The target is elongation factor Ts from the Patescibacteria group.

Target sequence: MATIDQIKELREATGISISECKKALEEAEGNSEKARELLKKWGKEVAEKKQAREVGEGVVASYLHSTGKLGALVDVRCETDFVARSPEFKVLCHELALQVASMNPQNTEEFLSQPYVKDPSYQVRDLVNTYIARLGENIVVKQFSRLEI

Starting binder sequence: QKIFTKKEIKALALKIGKLWAKVQAKKQGIKVKDIPKKDFRKYVRIMISIYTSERARFIKLRNQ

Predicted starting complex, target first:
Amino acid sequence: MATIDQIKELREATGISISECKKALEEAEGNSEKARELLKKWGKEVAEKKQAREVGEGVVASYLHSTGKLGALVDVRCETDFVARSPEFKVLCHELALQVASMNPQNTEEFLSQPYVKDPSYQVRDLVNTYIARLGENIVVKQFSRLEI
Amino acid sequence: QKIFTKKEIKALALKIGKLWAKVQAKKQGIKVKDIPKKDFRKYVRIMISIYTSERARFIKLRNQ
Repeated sequence: MATIDQIKELREATGISISECKKALEEAEGNSEKARELLKKWGKEVAEKKQAREVGEGVVASYLHSTGKLGALVDVRCETDFVARSPEFKVLCHELALQVASMNPQNTEEFLSQPYVKDPSYQVRDLVNTYIARLGENIVVKQFSRLEI
Repeated sequence: QKIFTKKEIKALALKIGKLWAKVQAKKQGIKVKDIPKKDFRKYVRIMISIYTSERARFIKLRNQ
């Protein structure tokens, strides 16, 4: 069935909690690809239920590359200040800033549809959906900017 | 969050480069094979640099 190594590997690939990765692997009968598909499905279902919720809080996350020649800012919103300050939300926001820096999306629709660079079987929207499910709040990428010289 | 090894970073940078090349070719209306190899290698080099810096950041945070 699900081994500790499989659970760790799925967590490392997705950033999702050990308990959710374990659940997905158990339901997928140890099949890592099916477990990934389950995690996407569950995140999407939760996100659809929350998508109408207003988002009044959030952060602006940044990535400035060490050369000083590439930077990105991402405006990420959620419902409460409690979530906005949480470590889990900060991790998501950093990953989103890295994705903008890496793939140079031109608008939000393109951004959410991009393959997530750390796991291209996921789109960026799938990554966001897993955090919506985990944190229990709607999360919206409002805007972003990228500069390169 | 996963800390990629240096070997894994090179593999990741190549995967990102291939995704980037597909996007560029579509935007420019050309075939992927017509993307200049010089531009592809430069882009991959930048991706290696970004994710090498990310590895260093994660190692520093883990040691705190």

All structures and binding effects described here are computed estimates that await experimental confirmation.

The first step mutates I to W at position 50, in the binder's second helix. Where this mutation is made, predicted affinity falls steeply. The isoleucine rests against Y63 and H65 of the target, whereas the tryptophan variant cannot be placed on the target reliably. A likely reading is that the large, rigid indole does not fit the space that isoleucine occupies. The starting design remains the baseline.

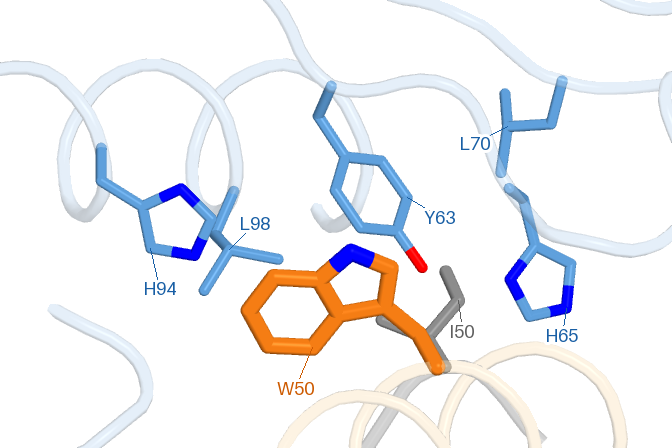
I to W at position 50, overlaid on the earlier pose, with the old side chain gray, the new one orange, and target residues Y63, H65, L70, H94 and L98 blue. These views use one predicted model apiece and draw its polar contacts as dashes; a bond that most other predictions lack is treated as absent in the text.

Our calculations indicate that F to Y at position 4, in the binder's N-terminal loop, is roughly neutral toward complex formation. Phenylalanine lies against the target's K118. Tyrosine only grazes that lysine, and the binder's Y51 also loses its contact with it. These contacts apparently contribute little, and the baseline is unchanged.

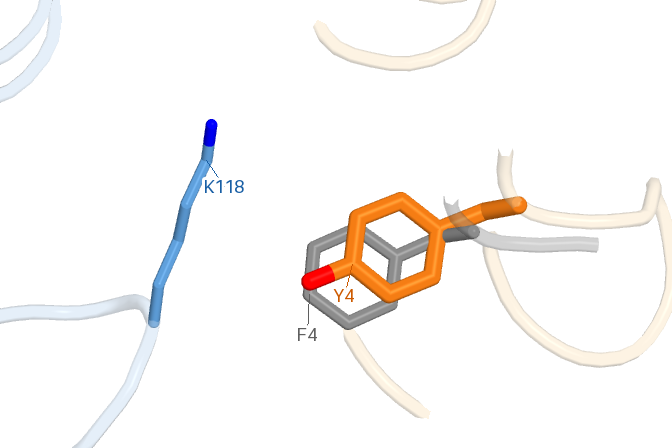
F to Y at position 4, beside target residue K118.

Introduced at the same site, F to L at position 4 gives a modelled affinity that is essentially conserved. Leucine gives up the contact with the target's K118 and finds no lasting replacement, which suggests that an aromatic ring is dispensable here. With nothing gained, the baseline keeps F4.

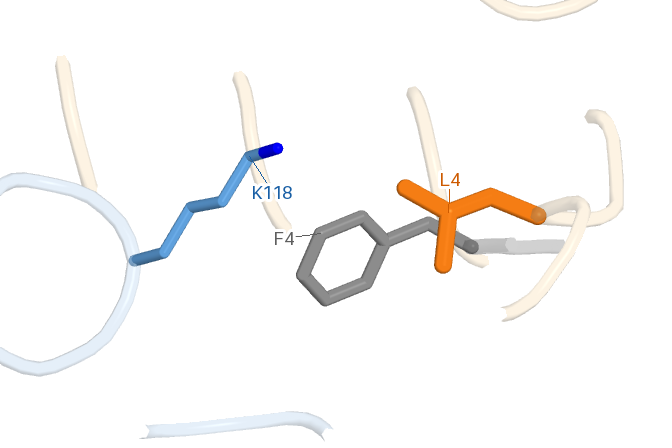
F to L at position 4, with target residue K118.

Where K to R at position 2 is made in the same loop, expected affinity is preserved. Both side chains are positively charged, and both merely brush the target's E12. Exchanging the amine for a guanidinium group creates no firm ion pair, and the mutation is not carried forward.

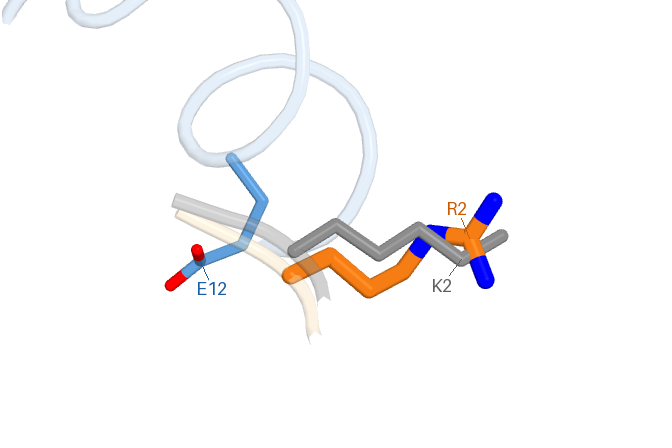
K to R at position 2, with target residue E12.

The next step combines Y to M at position 51 with E to L at position 54, both in the second helix. Our calculations indicate that the pair strongly disfavors complex formation. In the baseline, Y51 hydrogen bonds to the target's S102 and leans on its K118, while E54 hydrogen bonds to the target's H94 and sits against both H94 and L98. The variant has no dependable binding arrangement. Neither new side chain can reproduce those hydrogen bonds, a plausible cause, although this step cannot divide the blame between them. Both mutations are dropped.

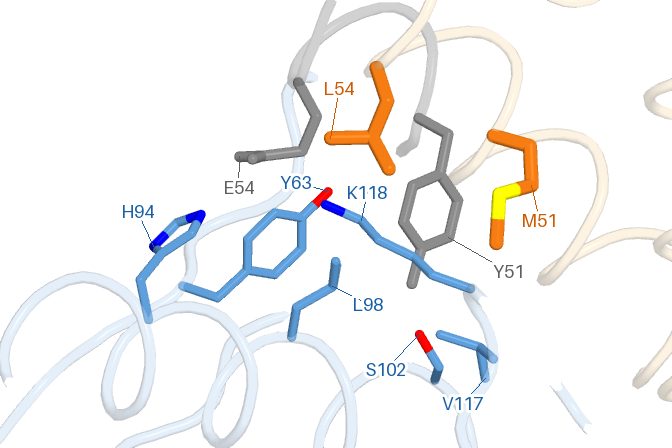
Y to M at position 51 and E to L at position 54, with target residues Y63, H94, L98, S102, V117 and K118.

Introduced into the second helix, I to L at position 46 gives a predicted affinity that is improved. Isoleucine only skims the target's L70 and E148, whereas leucine settles against L70. The two side chains are isomers, so the gain probably comes from shape: moving the branch one carbon outward seems to bring a methyl group within reach of a nonpolar partner. This variant becomes the baseline.

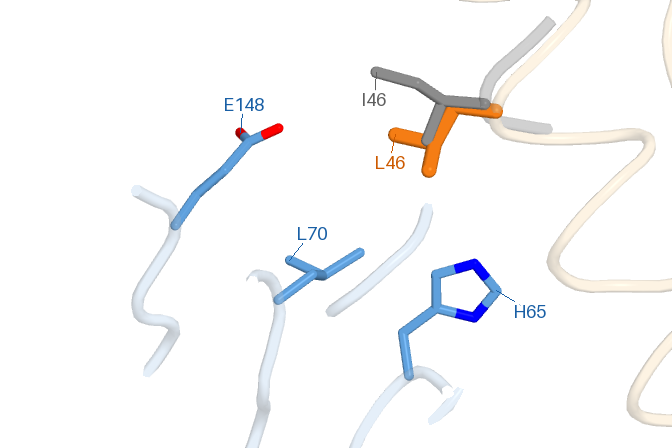
I to L at position 46, with target residues H65, L70 and E148.

Where I to V at position 16 is made, in the first helix, computed affinity climbs sharply. Valine keeps isoleucine's contact with the target's V117, and the differences appear elsewhere. The binder's L12, M47 and I50 gain contacts with the target's P120, V117 and L98, respectively, while I50 leaves the target's Y63 and Y51 leaves its K118. Removing one carbon may allow both helices to seat more snugly. V16 joins L46 in the baseline.

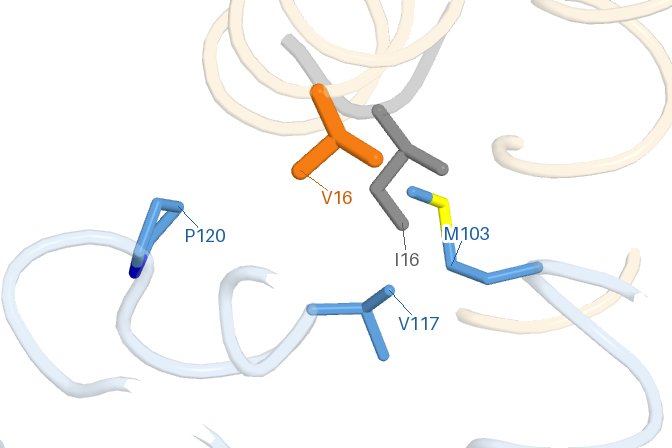
I to V at position 16, with target residues M103, V117 and P120.

Our calculations indicate that V to L at position 16 strongly disfavors complex formation. Leucine still meets the target's V117, but the binder's L12, M47 and E54 no longer nestle against the target's P120, V117 and K118, respectively. The first two of these contacts were also absent with isoleucine, supporting the idea that a longer side chain here holds its neighbors away from the target. Valine stays.

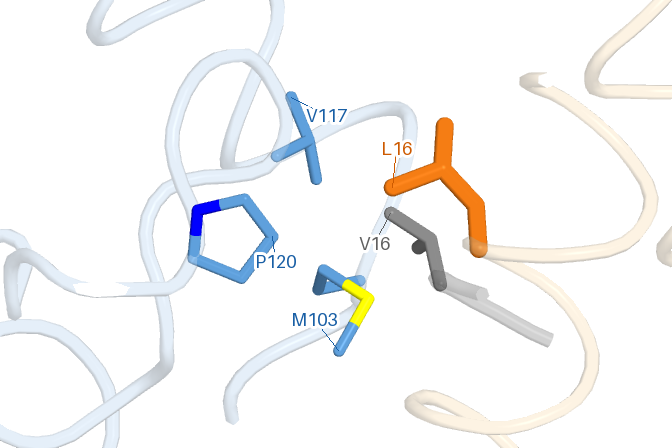
V to L at position 16, with target residues M103, V117 and P120.

Introduced into the baseline, V to Y at position 16 gives a modelled affinity that is severely compromised. Tyrosine spreads beyond the target's V117 to M103, P115, Y116 and P120, and hydrogen bonds to the backbone of Y116. Yet the binder's L12 again loses the target's P120. A bulky residue can apparently collect contacts of its own while spoiling the surrounding fit. The baseline retains V16.

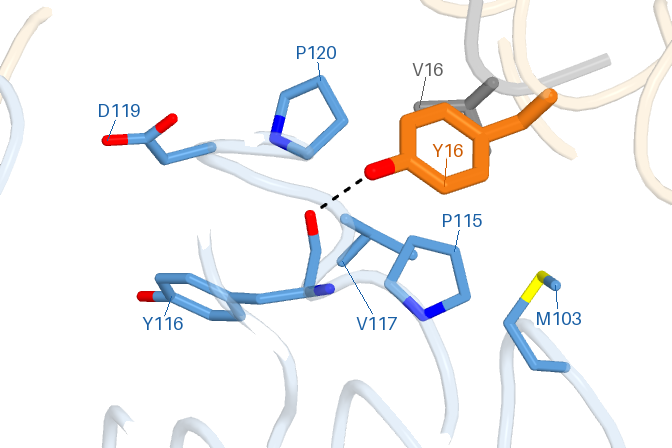
V to Y at position 16, with target residues M103, P115, Y116, V117, D119 and P120.

Where Y to L at position 51 is made, predicted affinity holds about level. In the current baseline, this tyrosine lies against the target's V117 and hydrogen bonds to its backbone. Leucine does neither and makes only glancing contact with the target's K118, so the contacts do not explain the tolerance. The result hints that position 54 mattered more in the earlier double mutation, though both the baseline and the replacement at 51 differ. Y51 is kept.

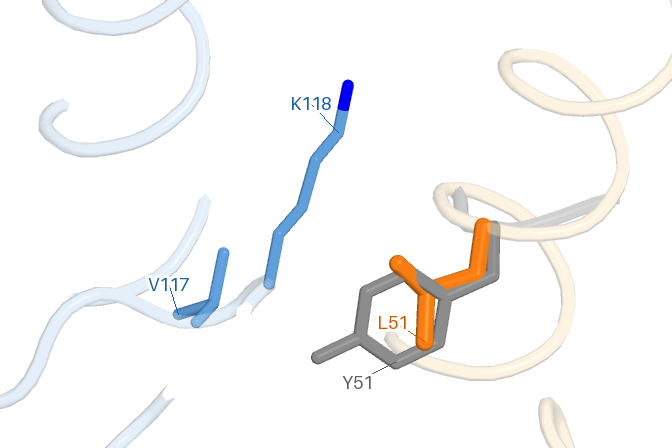
Y to L at position 51, with target residues V117 and K118.

Our calculations indicate that K to R at position 27, together with E to D at position 54, is about neutral toward complex formation. In the first helix, arginine preserves lysine's salt bridge to the target's E110, adding a contact with Q106 and a hydrogen bond to the backbone of N104. Aspartate preserves the hydrogen bond to the target's H94, the contacts with H94 and L98, and the salt bridge to K118, though it fits less closely against that lysine. Like glutamate, it sits near the target's negatively charged E95.

The binder also shifts on the target, its F58 reaching the target's K118, its R57 moving away from that like charge, and its W20 leaving the target's M103. Gains and losses may cancel, and neither mutation is adopted.

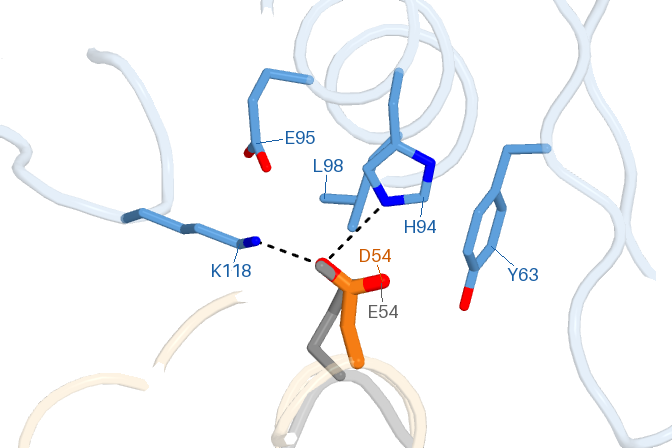
E to D at position 54, with target residues Y63, H94, E95, L98 and K118.

Introduced into the second helix, L to P at position 46 gives an expected affinity that is greatly reduced. Proline touches the target's S102 in place of L70. Further away, the binder loses the contact of W20 with the target's M103, the salt bridge from K27 to the target's E110, and the hydrogen bond from Y43 to the S102 backbone. Proline lacks the amide hydrogen that a helix needs, so distortion could account for such scattered losses. L46 remains.

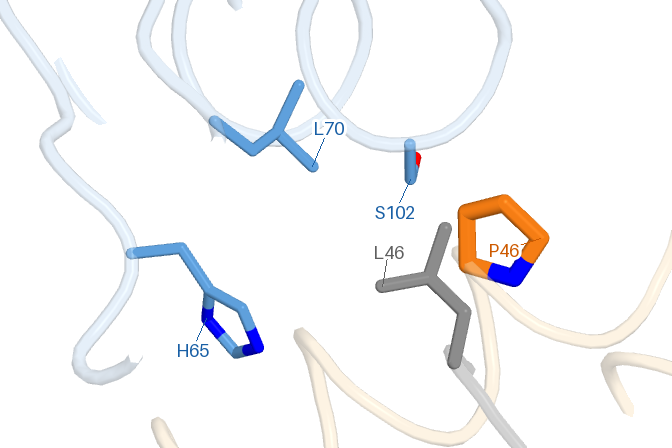
L to P at position 46, with target residues H65, L70 and S102.

Where S to F at position 49 is made, also in the second helix, computed affinity drops. Serine hydrogen bonds to the target's H65. Phenylalanine instead lies across H65 and T67, and the binder's S53 loses its hydrogen bond to the target's S66. This polar target loop seems better served by small hydroxyl groups than by an aromatic face, and the baseline keeps serine.

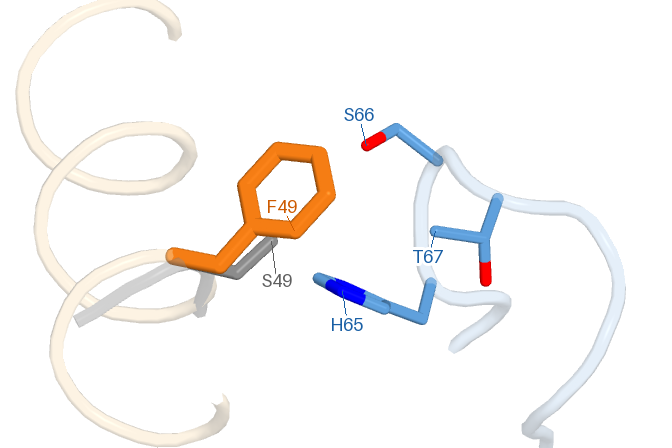
S to F at position 49, with target residues H65, S66 and T67.

Our calculations indicate that I to L at position 50 makes little difference to complex formation. Leucine maintains the contacts with the target's H65 and S102 and trades L98 for Y63. Taken with the tryptophan result, this suggests a site more sensitive to volume than to branching. I50 stays in the baseline.

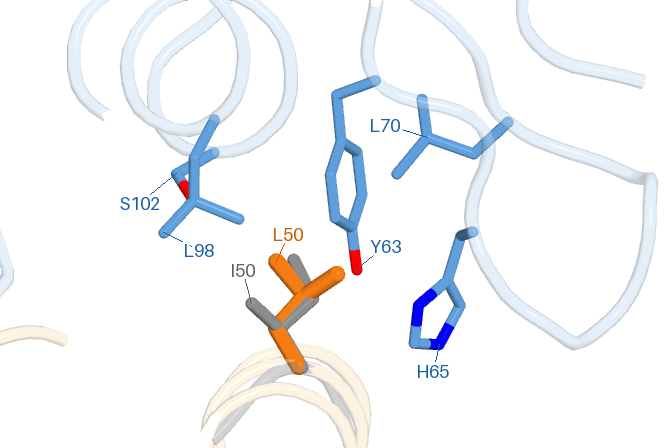
I to L at position 50, with target residues Y63, H65, L70, L98 and S102.

Introduced into the same helix, M to T at position 47 gives a predicted affinity that is compromised. Threonine touches the target's S102 and V117 as methionine does, but the surroundings rearrange. The binder's V16 gains the target's M103 and P120, and its Y43 exchanges the hydrogen bond to the S102 backbone for contact with M103. Meanwhile, the binder's L19 and I50 lose the target's P120 and L98, respectively. Long, flexible methionine may fill this space better than a short, polar residue less suited to a helix. M47 is retained.

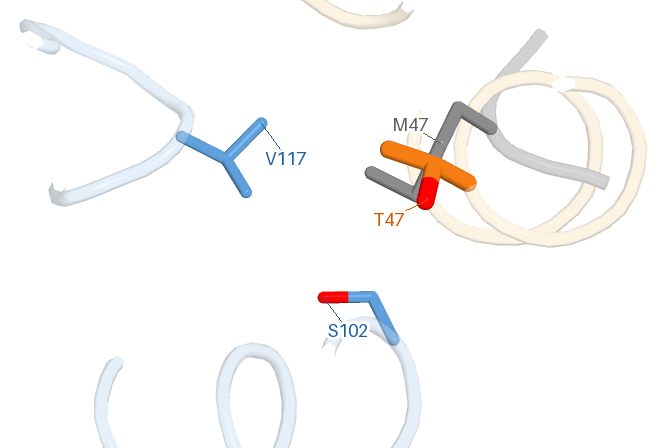
M to T at position 47, with target residues S102 and V117.

Where Y to F at position 43 and F to L at position 58 are made together in the second helix, modelled affinity rises. Without its hydroxyl, residue 43 gives up the hydrogen bond to the target's S102 backbone and rests on M103, whose thioether side chain is a good partner for an aromatic ring. Residue 58 has only marginal contact with the target's K118 before and after. The visible change is thus at 43, but neither mutation is tested alone, so the credit belongs to the pair. Both enter the baseline.

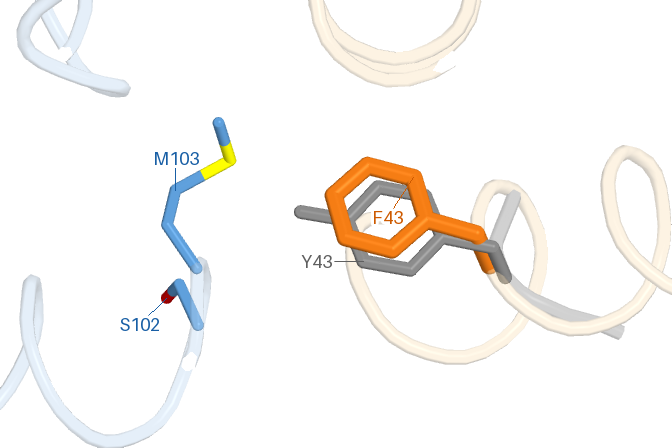
Y to F at position 43, with target residues S102 and M103.

Our calculations indicate that K to M at position 2, combined with I to M at position 3, is essentially neutral toward complex formation. In this baseline K2 lies against the target's E12, while I3 has no persistent partner. Neither methionine engages the target steadily, which again suggests a minor role for the N-terminal loop. The baseline stands.

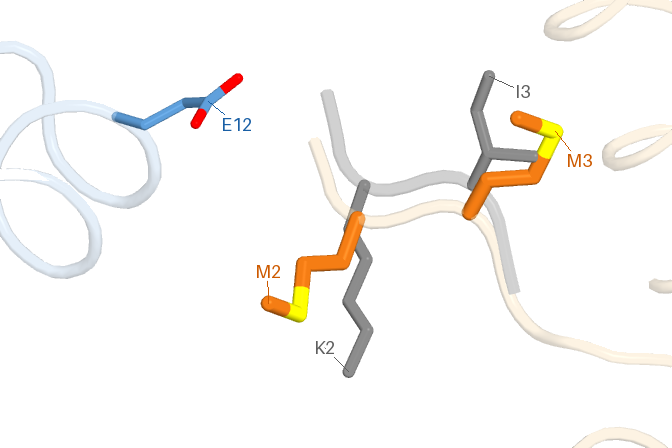
K to M at position 2 and I to M at position 3, with target residue E12.

The best design of the series carries I to V at position 16, Y to F at position 43, I to L at position 46 and F to L at position 58. It is predicted to bind far better than the starting design, with a confidently modelled interface.

Final binder sequence: QKIFTKKEIKALALKVGKLWAKVQAKKQGIKVKDIPKKDFRKFVRLMISIYTSERARLIKLRNQ

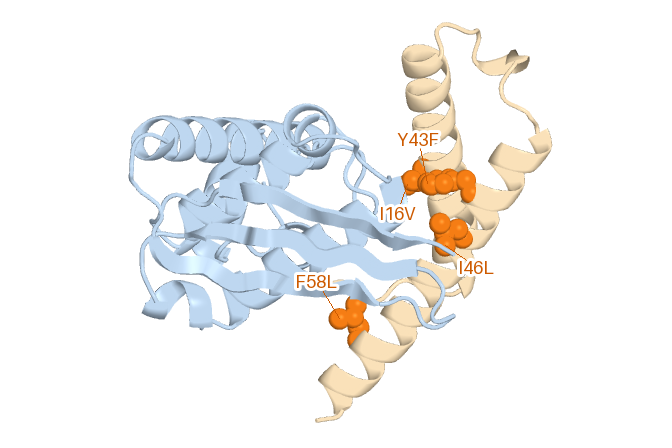
The final complex, with the target pale blue, the binder pale orange, and side chains that differ from the start as orange spheres.

Against this target, the predictions favor closely fitted nonpolar side chains on both binder helices. Position 16, facing the target's V117, does best with compact valine, which appears to let the binder's L12 reach the target's P120. On the second helix, the favored residues are leucine at 46 against the target's L70, methionine at 47 against its S102 and V117, and isoleucine or leucine at 50 beside its H65. Phenylalanine at 43, on the target's M103, is favored in combination with leucine at 58.

Polar contacts border this core. The binder's S49 and S53 hydrogen bond to the target's H65 and S66, an acidic residue at 54 engages the target's H94 and K118, and a basic residue at 27 pairs with its E110. Binder positions 2, 3, 4 and 51 accept some substitutions with little predicted effect.

The predictions disfavor the side chains larger than valine tried at 16, proline at 46, threonine at 47, large aromatic rings at 49 or 50, and removal of the polar groups at 51 and 54 together. Overall, they favor a side chain that lets its neighbors sit well over one that simply touches more of the target.